# Shaping a helical minibinder against RsfS

The binder covers a mixed surface on the ribosomal silencing factor RsfS from Actinomycetota. A loop rich in aliphatic side chains lies beside the exposed face of a β-sheet, which carries both hydrophobic and charged groups, and a helical stretch near the C-terminus completes the site. The binder has 80 residues and meets this surface mainly with its first and third helices.

Target sequence: MSAAPESLKMAEVAALAAADKLGHDITVIDVSEQLVITDLFVIASADNERQVNAIVDEVEDKLREAGHKPARREGTREGRWVLLDYVDIVVHIQHAEERTLYALDRMWKDCPVIEIEGL

Starting binder sequence: MSRSAGASYRRRARAQREFMTRLTRFRMAAPSGDEEELREALEELLEALEEAVEIVGNERFLRLAENVEEYIDEILEARR

The two are predicted to dock like this:
């Protein structure tokens, strides 16, 4: 496990921000041994599109306060999913009714899960 | 920074990002019921996966690629 300390701090900020907006099934996965540029993948679920957007806004706000801006964003304008690419970490926020969360866990089943205090 | 090392890193990073973006798009298209959207997302994912395997290509990434291929097969079987 070789994720950088700053990446771990970013992932903690993002995960706690998602929890503050009542995100659930929040998971941090250490992908640093499988991927070239990214250390951590942060995944959060929300129950509706408004909550997806609220989580995204909070994550961006808290990471901005910590000095980080996303390199790019992907997602639908309807807010069913958003991907925030911070290079060192990638934050994925999605509607809970999507079964893709379980498939995401399966696809990275060989990677360690990072425990975040306060979740 | 060596020109070769920097260019190789950036090329691998781009291939990885494109793969991850297309994977996310396919995952979101799978429950939608729109066959044209799913087909397009799948074609783009397979192209990005093939490129990322070639460019990034370490042993651990290849294992991820196998898991993704299994996921794709499951989605396609479920939809017929």
């Amino acid at each position: 496990m070789s994720a950088a300390p700053e990446s771990l701090k970013m992932a903690e900020v993002a995960a706690l921000a998602a929890a503050d907006k009542l995100g659930h099934d929040i998971t941090v996965i250490d992908v640093s041994e499988q991927l070239v540029i990214t250390d951590l993948f942060v995944i959060a679920s929300a129950d509706n599109e408004r909550q997806v957007n609220a989580i995204v806004d909070e994550v961006e706000d808290k990471l901005r306060e910590a000095g980080h801006k996303p390199a790019r964003r992907e997602g639908t304008r309807e807010g069913r999913w958003v991907l925030l690419d911070y290079v060192d970490i990638v934050v994925h926020i999605q509607h809970a009714e999507e079964r893709t969360l379980y498939a995401l866990d399966r696809m990275w089943k060989d990677c360690p899960v990072i425990e975040i205090e306060g979740l | 920074m060596s020109r070769s090392a920097g260019a190789s890193y950036r090329r691998r990073a781009r291939a990885q990002r494109e793969f991850m973006t297309r994977l996310t798009r396919f995952r979101m298209a799978a429950p939608s019921g729109d066959e044209e959207e799913l087909r397009e997302a799948l074609e783009e994912l397979l192209e990005a996966l093939e490129e990322a395997v070639e460019i990034v290509g370490n042993e651990r990434f290849l294992r991820l690629a196998e898991n993704v291929e299994e996921y794709i097969d499951e989605i396609l079987e479920a939809r017929r």

All structures here are computer models, and every effect on binding is predicted from them rather than measured. Each design is made from the parent sequence, meaning the best one so far, and is compared with it. Edited positions always belong to the binder.

## Helix 1 and the margins of the site

The first design combines R to V at position 17 with F to D at position 61. Binder R17, in helix 1, rests against target I37, forms a salt bridge with target D85 and hydrogen bonds through its backbone to target R72. Binder F61, in helix 3, touches target L35. The pair is predicted to diminish binding and is dropped. The model yields no reliable placement of the binder, so new contacts cannot be assigned. Losing a salt bridge or putting a carboxylate beside a leucine could each be costly.

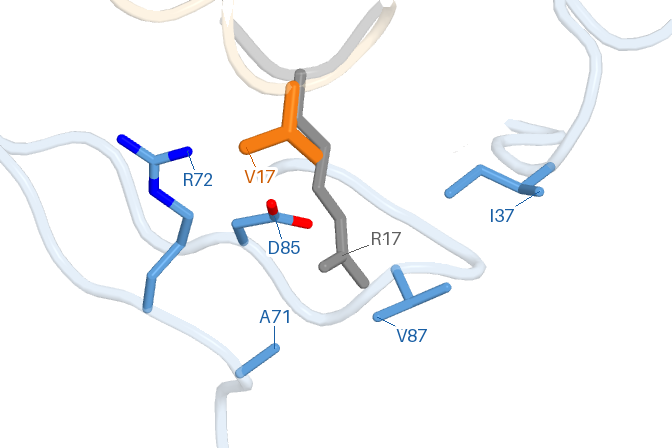
R to V at position 17, with the old side chain in gray, the new one in orange and target residues including I37, R72 and D85 in blue. The close-ups each come from a single predicted structure, whose polar contacts are dashed; the text goes by what most predictions agree on, which may be fewer bonds.

Near the end of helix 3, A to R at position 78 replaces an alanine with no consistent target contact. Predicted affinity is essentially unchanged, and the parent sequence stays. The arginine finds no partner either, which probably explains the tolerance, although some contacts of binder R17 and R27 disappear.

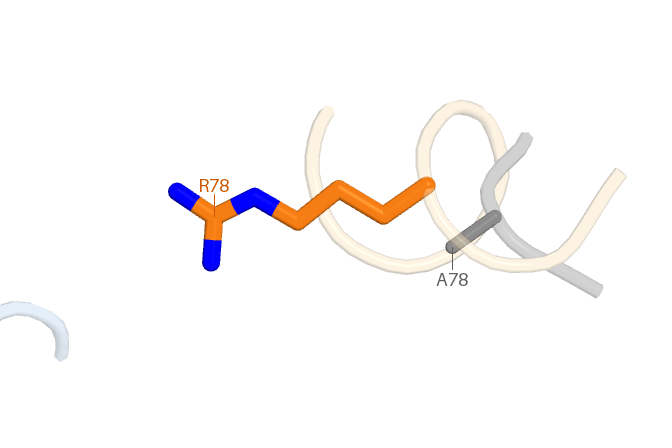
A to R at position 78, with no target residue near enough to be drawn.

In the loop after helix 1, P to M at position 31 changes a proline that only grazes target E98. The edit is predicted to be harmless, but brings no gain and is not kept. Methionine lies against target E98 while helix 1 loses hydrogen bonds to target R72 and T100, so the effects may cancel.

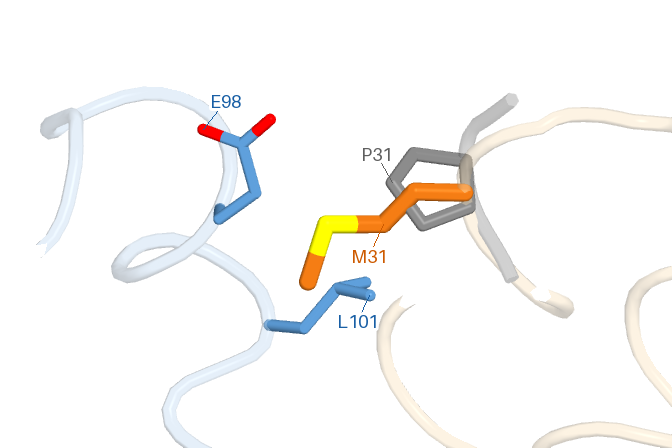
P to M at position 31, beside target E98 and L101.

The next design makes two edits in helix 1, M to K at position 20 and R to Q at position 27. Binder M20 sits against target F41 and W108. Binder R27 hydrogen bonds to target Q94 and T100 and also touches target L104 and M107. Predicted affinity increases greatly, and this becomes the parent sequence.

The binder settles into a shifted pose. Its K20 lies along target I37, hydrogen bonds to target T38 and forms a salt bridge with target D85, while its Q27 rests on target W81. Binder Q16 gains a hydrogen bond to the backbone of target Q34. The new charge pairing may help, as may shedding a long, charged arginine, but neither edit can be credited alone.

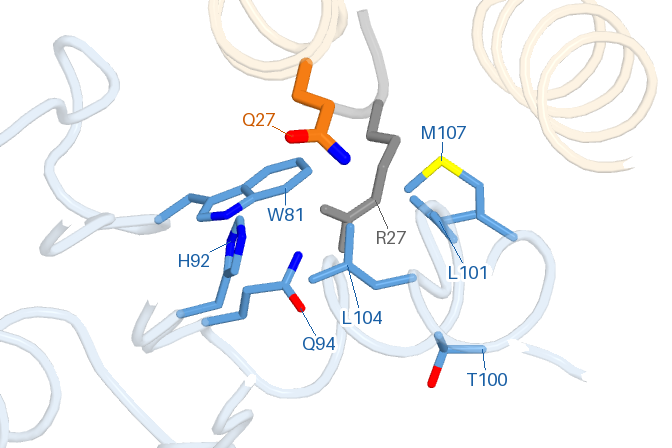
R to Q at position 27, among target residues including W81, Q94, T100 and M107.

## The binder's loop and the flanking helices

In this pose, binder P31 contacts target E98 and Y102. With P to L at position 31, the design ranks far worse and is discarded. Leucine keeps those neighbors and also reaches target T76 and W81, but binder Q16 and K20 lose their packing against target I37, and binder L64 leaves target Q34. A bulkier residue without proline's backbone constraint may unsettle the shifted pose, whereas methionine was tolerated in the earlier one.

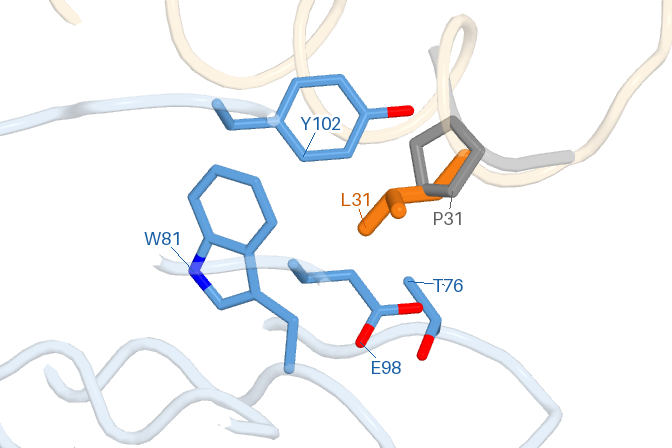
P to L at position 31, with target T76, W81, E98 and Y102.

Another design pairs P to L at position 31 with R to P at position 60, where the helix 3 arginine touches target E33. Together they are predicted to be very harmful, so the parent sequence stands. The leucine contacts target W81, E98, Y102 and L104, the new proline meets target Q34, and binder Q16 loses its bond to that residue's backbone. Given its effect alone, the leucine could account for the drop.

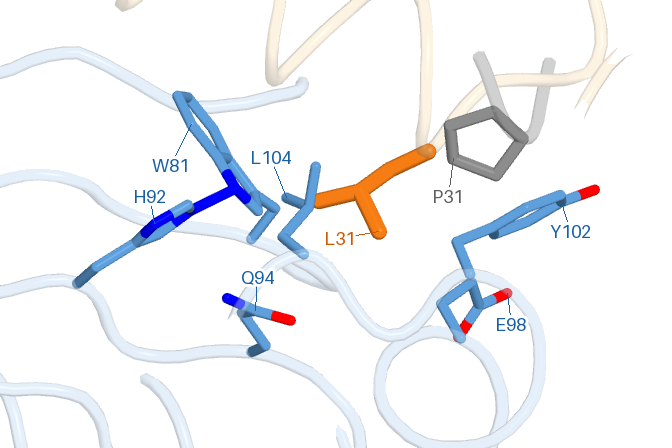
P to L at position 31, with the old binder overlaid on the new pose near target W81, E98, Y102 and L104.

V to T at position 68 alters a helix 3 residue that leans on target M107. The design ranks about level with the parent sequence and is not adopted. Threonine preserves the contact, probably because its branched shape closely resembles that of valine.

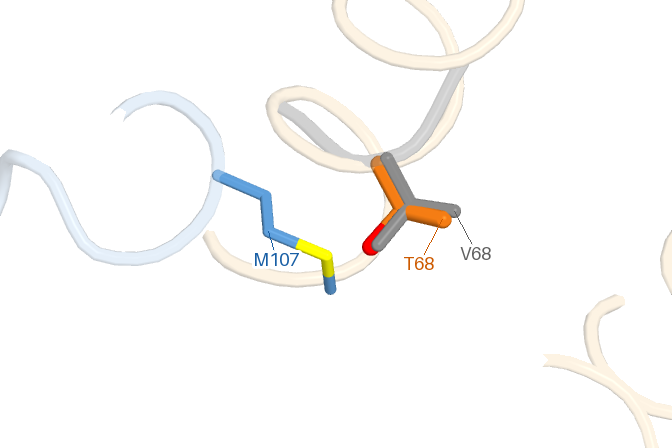
V to T at position 68, next to target M107.

Target M107 also touches binder L23 in helix 1. The edit L to Q at position 23 is predicted to diminish binding, and leucine stays. Glutamine only brushes target M107 and W108. Nearby contacts rearrange as well: binder F26 and A30 gain packing, while binder M28 and P31 lose some. A polar amide seems a poor substitute for leucine against this hydrophobic patch.

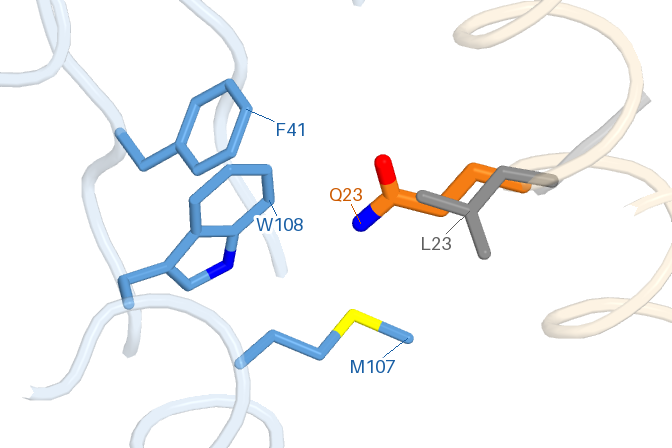
L to Q at position 23, with target F41, M107 and W108.

Now R to P at position 60 is made alone, removing the arginine that lies against target E33. This design ranks better and becomes the parent sequence. Proline touches both E33 and Q34 of the target. It is often tolerated near the start of a helix, as here, and its compact ring may fit the target loop well. The result also points to leucine 31 as the liability in the earlier pair.

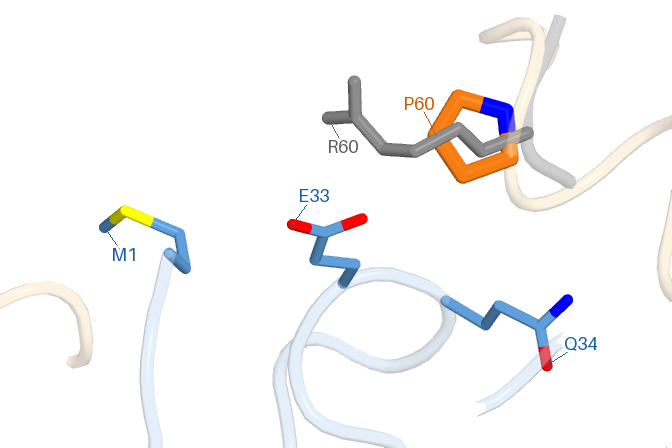
R to P at position 60, near target M1, E33 and Q34.

## Along the target's sheet

Q to N at position 27 shortens the side chain resting on target W81. Predicted affinity holds steady, and glutamine is retained. Asparagine reaches the same tryptophan, suggesting that either neutral amide suits this spot.

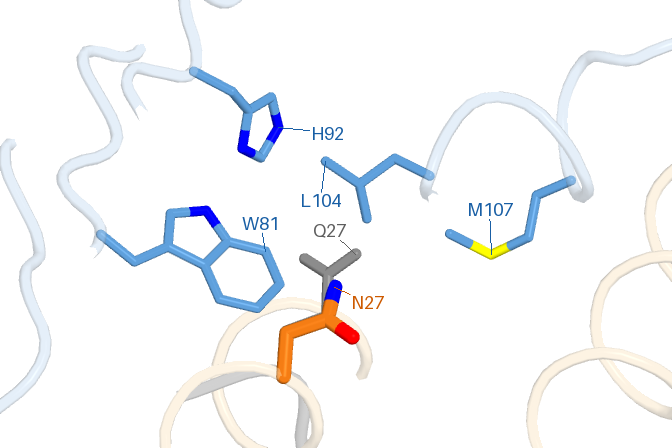
Q to N at position 27, with target W81, H92, L104 and M107.

One helical turn away, T to D at position 24 replaces a threonine in contact with target E74 and L83. The design ranks about the same and is set aside. Aspartate still touches target L83 and forms a salt bridge with target R72, but binder K20 loses its links to target I37, T38 and D85. One salt bridge appears to have been traded for another.

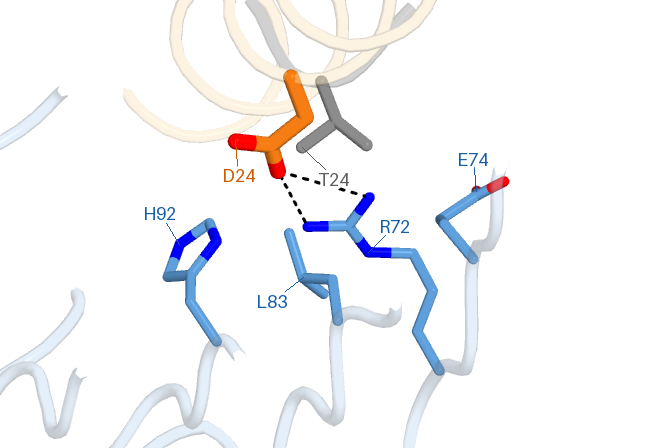
T to D at position 24, facing target R72, E74, L83 and H92.

K to M at position 20 comes together with R to A at position 79. The lysine engages target I37, T38 and D85, while the arginine, at the end of helix 3, skims target Y102. The combination is predicted to be harmless, with no advantage to carry forward. Methionine nestles against target L35, F41 and W108, and alanine makes no lasting contact. Hydrophobic packing may compensate for the lost polar bonds, which hints, without proving it, that the earlier large gain owes much to position 27.

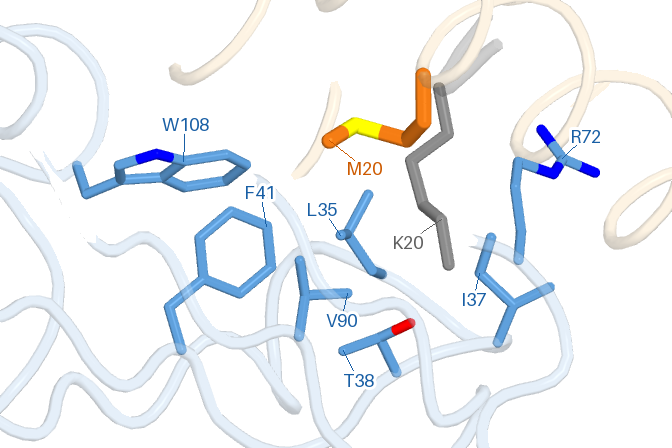
K to M at position 20, among target residues including L35, T38, F41 and W108.

## The target's helical stretch and aliphatic loop

The next edits are P to D at position 31 and A to K at position 78. In the parent sequence the proline sits against target Y102, and the alanine is just within reach of target L101 and Y102. Predicted affinity decreases sharply, and neither edit is kept. The aspartate ends up near target E98 and the lysine near target R99, while binder I75 loses contact with target Y102. Repulsion between like charges is a plausible cause at either site, and losing the proline may add to it.

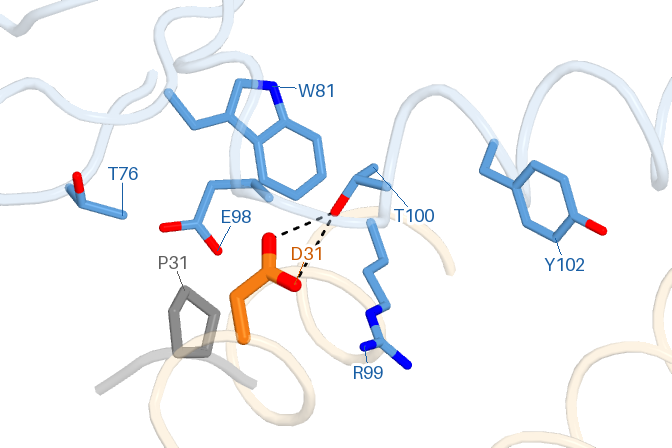
P to D at position 31, with target residues including W81, E98, R99 and Y102.

N to Q at position 67 lengthens a helix 3 side chain by one methylene. The asparagine hydrogen bonds to target D110 and the backbone of target M107, and fits against target M107 and K109. This edit is predicted to diminish binding greatly and is rejected. Glutamine retains only the bond to target D110. A backbone partner has little freedom to adjust, so the amide probably needs the shorter reach of asparagine.

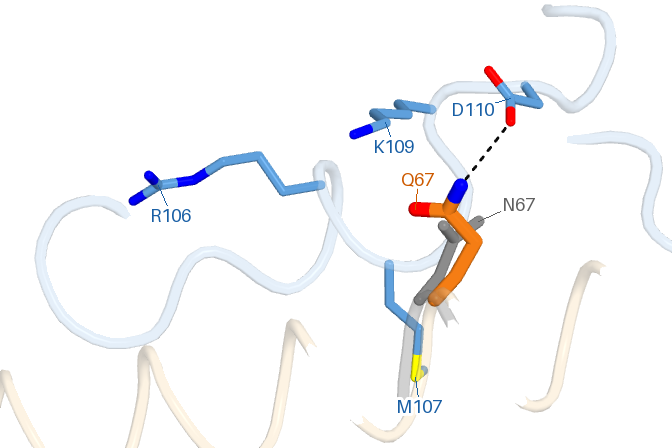
N to Q at position 67, beside target R106, M107, K109 and D110.

Early in helix 1, Y to S at position 9 is combined with R to A at position 12. The tyrosine lies against target V36 and hydrogen bonds to its backbone, while the arginine makes only glancing contact with that valine. The ranking hardly moves, and the parent sequence is unchanged. Neither small residue holds a target contact, though binder L64 gains one with target L35. This end of the helix appears to contribute little.

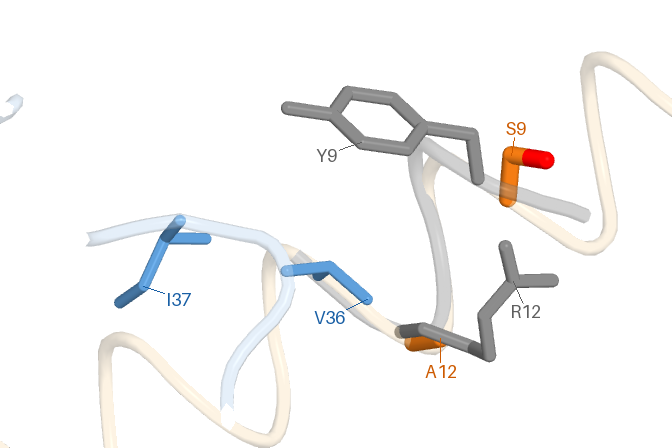
Y to S at position 9 and R to A at position 12, near target V36 and I37.

In helix 3, L to N at position 64 accompanies A to Y at position 78. The leucine contacts target Q34 and W108, and the alanine lies at the fringe of target L101 and Y102. The design ranks far worse and is dropped. Asparagine keeps the leucine's neighbors and tyrosine reaches target L101, but binder N67 loses its hydrogen bond to the backbone of target M107. A polar group against the tryptophan may loosen this region, although the tyrosine could share responsibility.

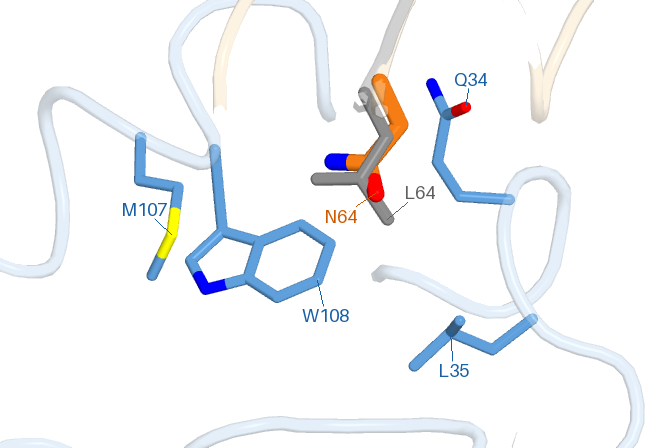
L to N at position 64, with target Q34, L35, M107 and W108.

E to Y at position 74 replaces a helix 3 glutamate that lies against target R106 and forms a salt bridge with it. The edit is predicted to boost binding and enters the parent sequence. Tyrosine spreads across target L101, Y102, A103 and R106 and hydrogen bonds to the backbone of target L101. Binder Y71 also gains a bond to the backbone of target Y102. Broad aromatic packing with backbone hydrogen bonds probably outweighs a salt bridge at the edge of the site.

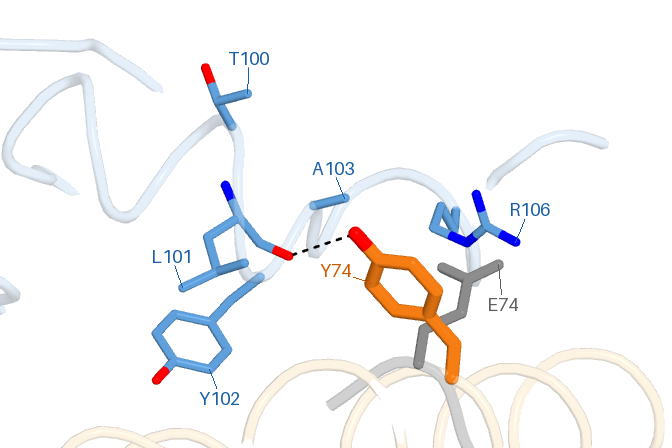
E to Y at position 74, alongside target L101, Y102, A103 and R106.

F to W at position 19 enlarges a helix 1 residue that has no regular contact with the target. Predicted affinity decreases, so phenylalanine remains. Tryptophan reaches target L35, and binder Y9 loses its hydrogen bond to target V36. Since that tyrosine seemed dispensable earlier, the contacts do not readily explain the result.

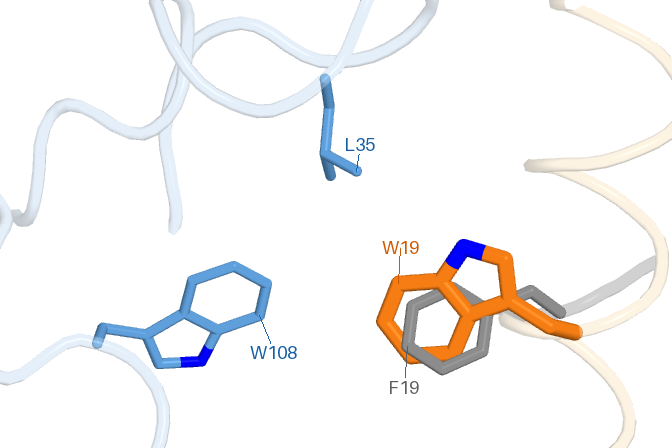
F to W at position 19, near target L35 and W108.

K to F at position 20 puts an aromatic ring in place of the lysine that meets target I37, T38 and D85. This is predicted to be harmful and is not carried forward. The ring contacts target F41, L83 and V90, while binder T24 parts from target E74 and binder F61 from target L35. Methionine appeared acceptable here, so the ring's rigid bulk is a likelier cause than the lost charge alone.

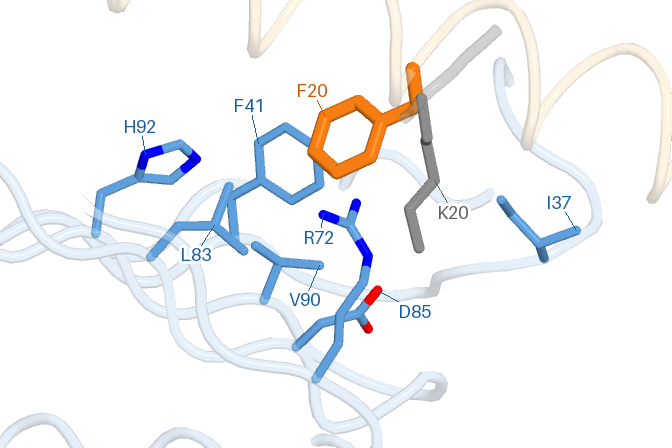
K to F at position 20, among target residues including F41, L83, D85 and V90.

## The interface as a whole

The best design carries M to K at position 20, R to Q at position 27, R to P at position 60 and E to Y at position 74. It ranks far better than the starting binder, and its interface is modelled with confidence.

Final binder sequence: MSRSAGASYRRRARAQREFKTRLTRFQMAAPSGDEEELREALEELLEALEEAVEIVGNEPFLRLAENVEEYIDYILEARR

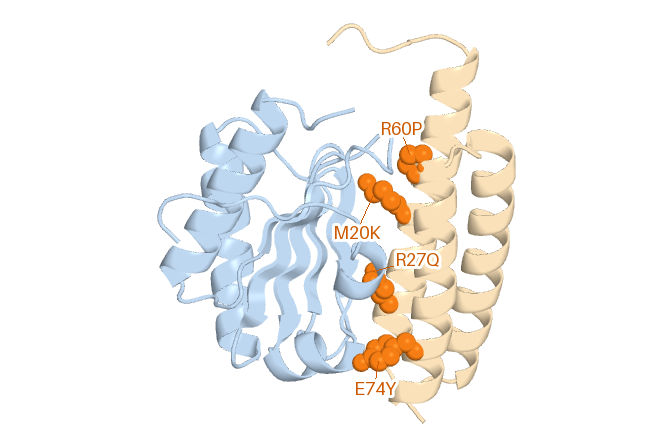
The final complex, with the target in pale blue, the binder in pale orange and the side chains that differ from the start as orange spheres.

The predictions favor a binder that fits closely along the target's stretch from L101 to D110. On helix 3, that means asparagine at position 67 and tyrosines at 71 and 74, all hydrogen bonding to the target backbone. Leucine at position 23, and probably at 64, suits the hydrophobic patch around target M107 and W108, while position 68 accepts valine or threonine.

Over the sheet, the models favor a neutral amide at binder position 27 against target W81, and a long, flexible residue such as lysine or methionine at position 20. Proline is preferred at position 31 beside target Y102, and at position 60 beside target E33 and Q34. Binder positions 9, 12 and 79 seem to matter little.

The predictions argue against leucine at binder position 31, glutamine at 23 or 67, phenylalanine at 20 and tryptophan at 19. Paired edits also suggest avoiding like charges near target E98 and R99, and the joint loss of binder R17 and F61. A new contact does not ensure higher predicted affinity, particularly when it displaces contacts elsewhere.